Designing a minibinder against a Bacteroidota Fe-S-cluster oxidoreductase

The chemical problem at this site is that greasy and charged side chains lie close together. The target offers nonpolar surface at M64, Y67, F96, L138 and L141, but it also has an acidic stretch from D92 to D95, another acid at E126, and basic residues such as K122, R132 and K134. A binder has to cover the nonpolar parts without leaving those charges buried and unpaired.

Target sequence: MDKDLENLRELAQEKLQENKKYFQKLKKRTPKRLDLVVREIHEEEFERTDCLNCGNCCKTTSPMFTYKDIERIAKHLKMKVADFVAQYLRIDEDDFHVLQTSPCPFLDLNDNSCFIYDVRPKACAEYPHTNRKKFIQLANLTIKNTEVCPATYRILEELKKRLPQS

Starting minibinder, 65 residues in three helices: QSEYDREFERYVKNEKRKALMNADEDESLIDILLDLRDEYAEKYGENSKEMKIFEEVMERMQLKV

All structures and binding effects below come from computation, and nothing has been measured. Mutations are always in the binder, and each variant is compared with the template, meaning the best design up to that point.

1. R17→A, S28→A and R37→K together are expected to give a much weaker binder. In the template, R17 lies against target D95 and F96, while S28 and R37 hydrogen-bond to target E126 and Q137, respectively. The alanines remove a long side chain and a hydroxyl, and lysine has fewer hydrogen-bonding options than arginine. The variant cannot be placed reliably on the target, so which change matters most is unknown.

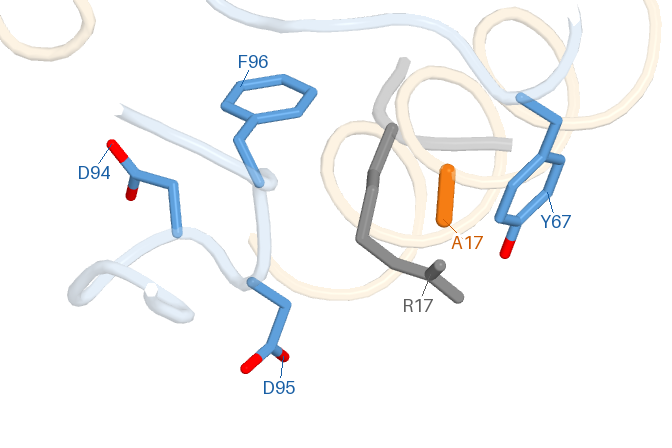
R17→A near target D95 and F96, with the variant laid onto the template's pose; in close-ups the old side chain is gray, the new one orange and target residues blue. In every panel, a dashed line is a polar contact in that particular model; the text follows the consensus of the predictions, so the two can differ.

2. E27→Y with L29→F is predicted to be strongly deleterious. Binder L29 normally rests on target K122 and A123, with its backbone bonded to E126. The phenylalanine sits on target M64 and F96 instead, and Y27 loses the backbone bond that E27 made to target K122. Binder M21 also loses its backbone pairing with target Y67, which suggests that the added bulk disturbs the fit well beyond the mutated positions.

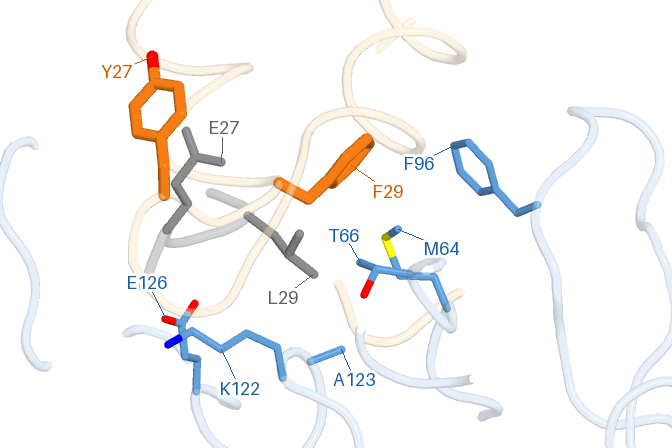
L29→F and E27→Y, shown with target M64, F96, K122, A123 and E126.

3. With L34→Y and K64→Y, the design is expected to be a stronger binder. Y34, in helix 2, packs against target Q137 and L138, where leucine touched K134 and Q137. Near the C-terminus, Y64 keeps the backbone bond to target M64 and replaces lysine's salt bridges to D92 and D94 with hydrogen bonds, while its ring covers target M64, F96 and V98. Tyrosine plausibly suits this spot because it serves both acids and nonpolar neighbors, though neither mutation is tested alone. This becomes the template.

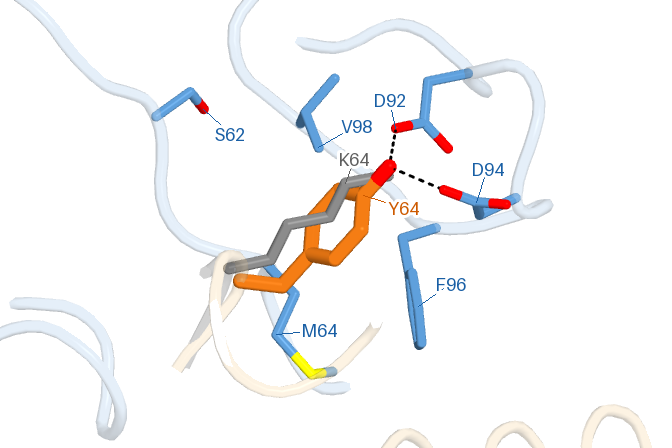
K64→Y among target M64, D92, D94, F96 and V98.

4. M21→Q, S28→P and L63→F make for what is expected to be a weaker binder. Q21 adds hydrogen bonds to target Y67 and the D95 backbone, and F63 reaches target L141 as well as K144. Proline, however, has no hydroxyl for target E126 and only grazes it. Binder D38 loses its salt bridge to target K134, and binder E59 its bond to target N140. These losses may outweigh the gains.

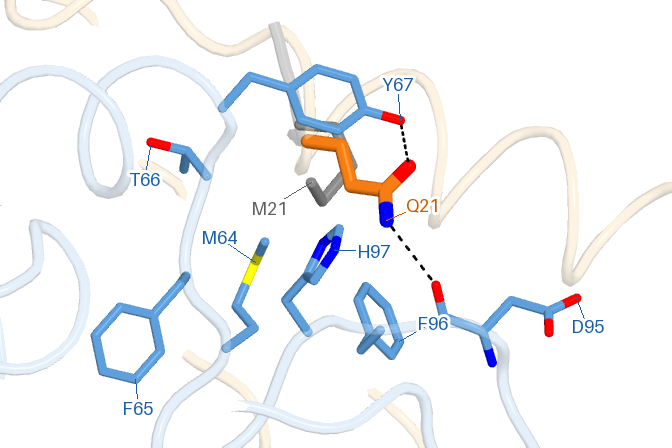
M21→Q beside target T66, Y67, D95 and H97.

5. The pair I30→K and E59→R is predicted to be highly deleterious. In the template, I30 nestles against target H129, R132 and L138, and E59 hydrogen-bonds to target N140. No dependable binding mode emerges for the variant. A lysine beside target R132 could be repelled, and the charge reversal at binder position 59 may add to the damage.

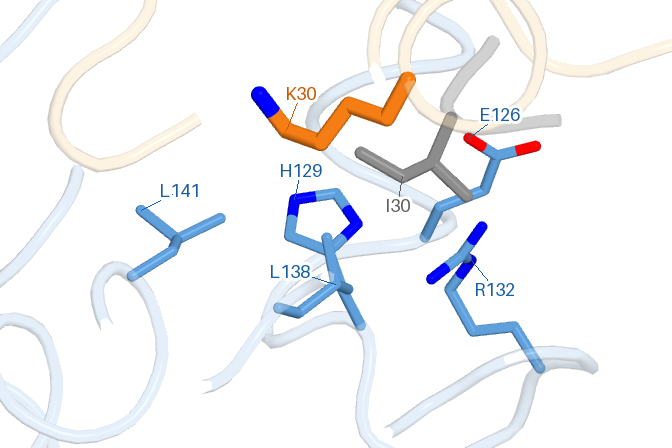
I30→K with target E126, H129, R132 and L138.

6. Combining L20→I, S28→D and E59→R is expected to yield a far weaker binder. Again the model finds no convincing complex. Binder L20 had covered target M64 and F96, and isoleucine branches differently, while D28 would put an acid where serine bonded to the acidic target E126. E59→R is shared with variant 5, making it a suspect, but both variants carry other plausible culprits.

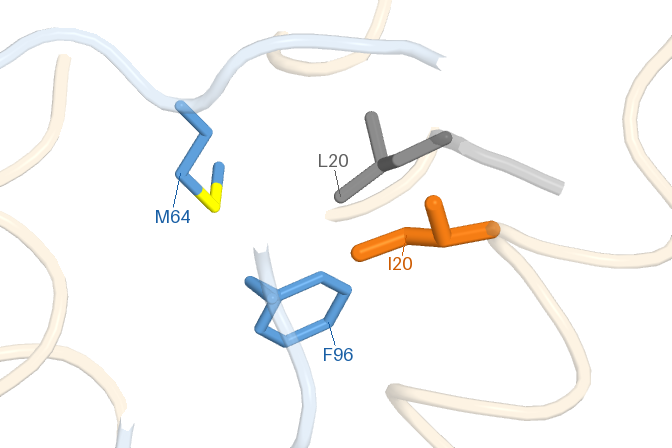
L20→I next to target M64 and F96.

7. For M61→F plus L63→F, both in helix 3, the predicted effect is deleterious. The new rings meet the same partners as the old side chains, target F96 and K144, respectively. Meanwhile, binder E59 loses its bond to target N140, Y64 stops packing on target D94, and V65 leaves target M64. The extra bulk may shift the end of the helix.

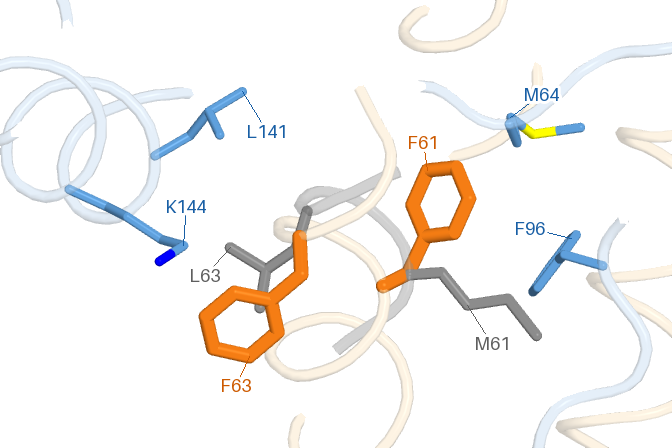
L63→F and M61→F with target M64, F96, L141 and K144.

8. K16→L, M21→Q and M61→F are jointly predicted to be beneficial. Binder position 16 has no stable target contact before or after, so contacts cannot explain any effect there. Q21 gives up methionine's packing on target T66 and H97, but keeps the backbone pairing with Y67 and adds hydrogen bonds to Y67 and the D95 backbone. F61 lies on target D94 as well as F96, and Y34 gains a bond to the target Q137 backbone. Q21 and F61 each appeared earlier alongside L63→F, which casts suspicion on that mutation in variants 4 and 7. All three mutations enter the template.

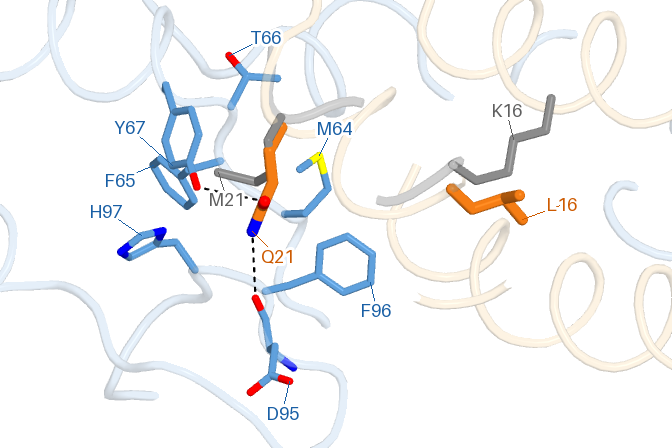
M21→Q and K16→L, shown with target T66, Y67, D95 and F96.

9. Y34→L with R60→F is predicted to be neutral. Leucine loses the bond to the target Q137 backbone but packs on K134 and Q137. F60 gives up arginine's salt bridges to target E93 and D94 while still leaning on D94. Those bridges seem dispensable, perhaps because water competes for the charges. The template stays as it is.

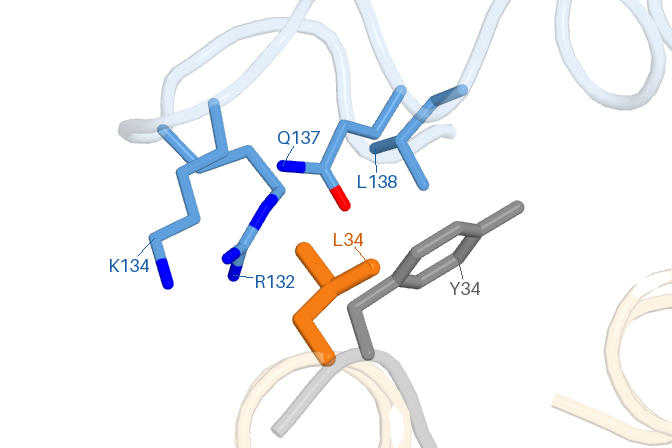
Y34→L near target K134, Q137 and L138.

10. A weaker binder is expected from A23→F and E25→R, in the loop after helix 1. F23 gains packing on target K122, but R25 loses both the salt bridge to target R72 and the backbone bond to K122. Binder E27, S28 and I30 also lose hydrogen bonds to target K122 or E126. A positive charge facing this basic patch probably unsettles the loop, although the new ring could contribute.

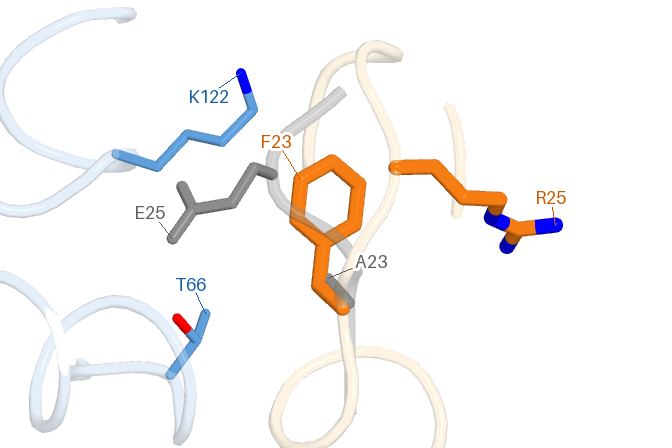
E25→R and A23→F near target T66 and K122, with the old binder laid onto the new pose.

11. D24→E and R60→W leave the predicted binding about unchanged. Either acid at binder position 24 only brushes target K68 and K122. W60 replaces the salt bridges to target E93 and D94 with a hydrogen bond to D94. As in variant 9, position 60 appears not to need a positive charge.

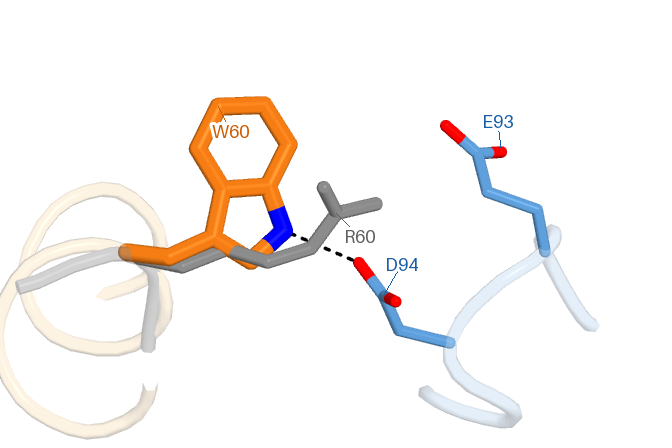
R60→W beside target E93 and D94.

12. The predicted effect of Y34→L with D38→E is neutral. L34 packs against target K134, Q137 and L138, and binder R37 recovers a hydrogen bond to Q137, possibly offsetting the one tyrosine made. The longer E38 still forms the salt bridge to target K134, so either acid seems to fit.

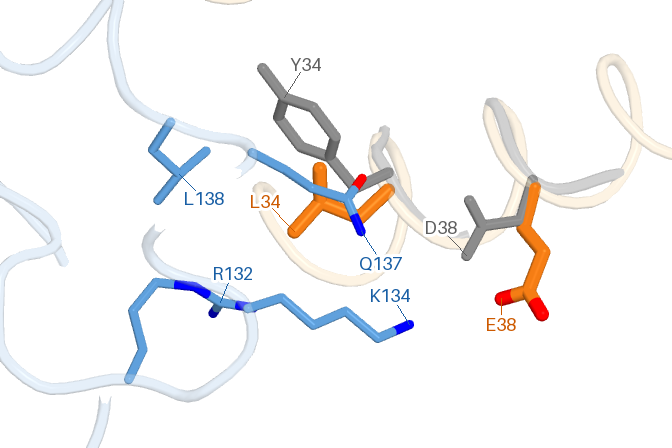
Y34→L and D38→E with target K134, Q137 and L138.

13. With Y34→L, Q62→K and Y64→K, the design is expected to be neither a stronger nor a weaker binder. L34 again sits on target K134 and Q137. K64 restores the salt bridges to target D92 and D94 and keeps the backbone bond to M64, while K62 trades packing on target L141 for a bond to the Q137 backbone. Both tyrosines from variant 3 are gone, so they are not essential in this setting, perhaps because K62 or the mutations from variant 8 compensate.

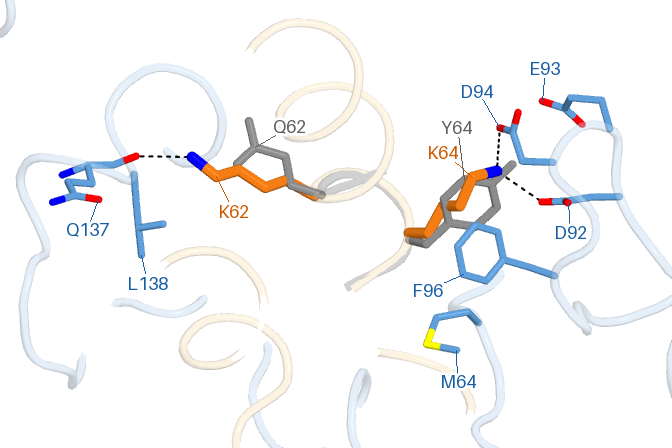
Y64→K and Q62→K with target M64, D92, D94, F96 and Q137.

14. S28→T together with I30→T is predicted to be neutral. T28 packs on target E126 instead of hydrogen-bonding to it, so that bond alone is unlikely to explain the earlier losses with alanine, proline or aspartate. T30 preserves isoleucine's packing on target H129, R132 and L138, and swaps a backbone bond to E126 for bonds to R132. A branched, uncharged side chain seems acceptable here even when polar.

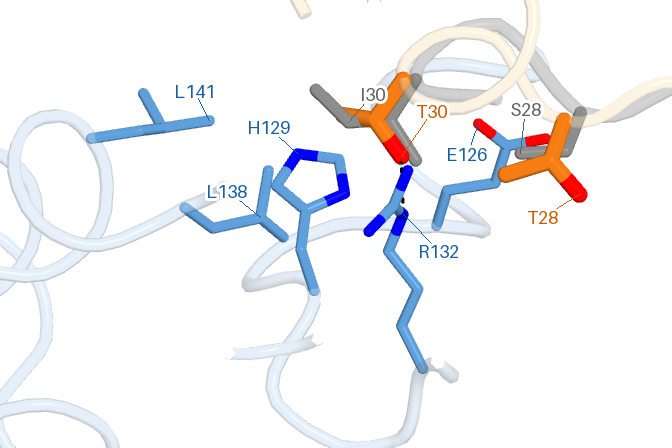
I30→T and S28→T with target E126, H129, R132 and L138.

15. Introducing Q21→Y and F61→N is expected to produce a weaker binder. Y21 spreads across target T66, Y67, I70 and H97 but lacks glutamine's side-chain hydrogen bonds. N61 bonds to target D94 and still touches F96, though with much less nonpolar surface. Binder N22 also comes away from target Y67. Either the lost bonds or the lost ring could be responsible.

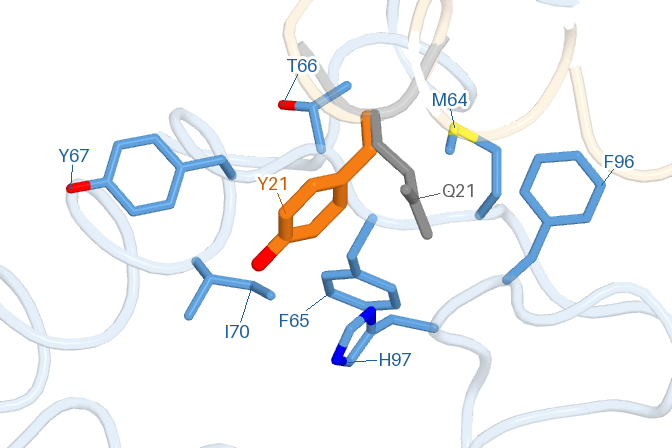
Q21→Y against target T66, Y67, I70 and H97.

16. L20→F, L29→I and F61→Y are predicted to be deleterious as a set. F20 still meets target M64 and F96, and Y61 still meets D94 and F96, so their contacts explain little. I29 keeps target T66, K122 and the backbone bond to E126, but no longer packs on A123 or E126. Together with variant 2, this suggests that leucine's shape matters at binder position 29.

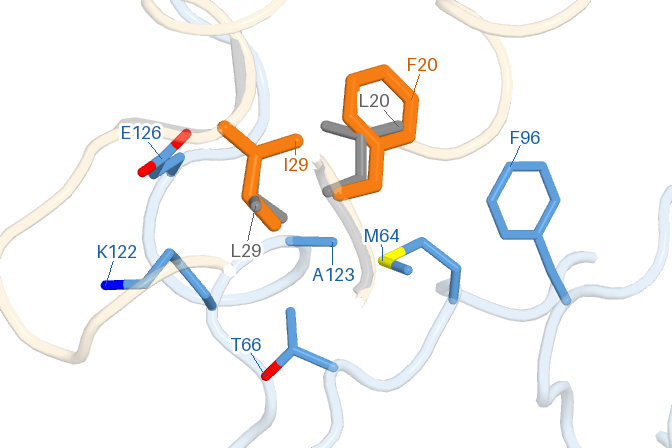
L29→I and L20→F with target M64, F96, K122, A123 and E126.

The best design overall is variant 8, which carries K16→L, M21→Q, L34→Y, M61→F and K64→Y. It has a confidently modeled interface and is expected to be a much stronger binder than the starting design.

Final sequence: QSEYDREFERYVKNELRKALQNADEDESLIDILYDLRDEYAEKYGENSKEMKIFEEVMERFQLYV

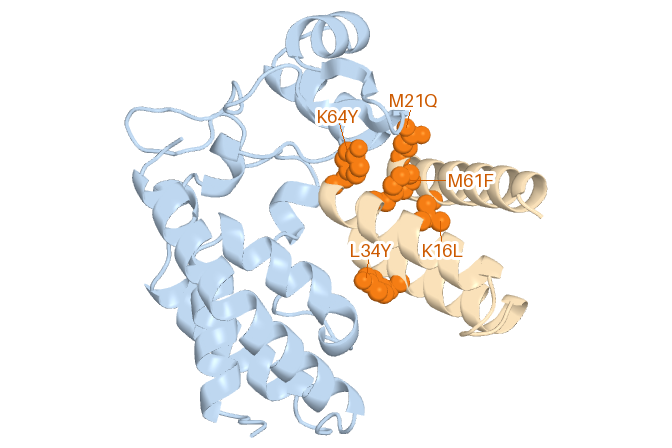
The final complex, with the target pale blue, the binder pale orange and side chains that differ from the start as orange spheres.

So what does this target want? The predictions favor nonpolar cover over target M64 and F96, supplied by binder L20, F61 and Y64, with R17 lying alongside. Backbone hydrogen bonds join binder position 21 to target Y67 and position 64 to target M64. Glutamine at 21 adds polar bonds, and position 64 can satisfy the target's acids with either tyrosine or lysine.

Along the binder's loop and helix 2, the predictions favor acids at 25, 31 and 38, facing target R72, R132 and K134. They also favor serine or threonine at 28, leucine at 29, isoleucine or threonine at 30, and leucine or tyrosine at 34. Position 60 tolerates arginine or an aromatic ring.

The changes to avoid are positive charge at binder positions 25, 30 or 59, alanine at 17, an acid, alanine or proline at 28, reshaped side chains at 20 or 29, and phenylalanine at 63. Each appears only in combination with other mutations, so these are warnings inferred from the predictions, and individual effects remain unresolved.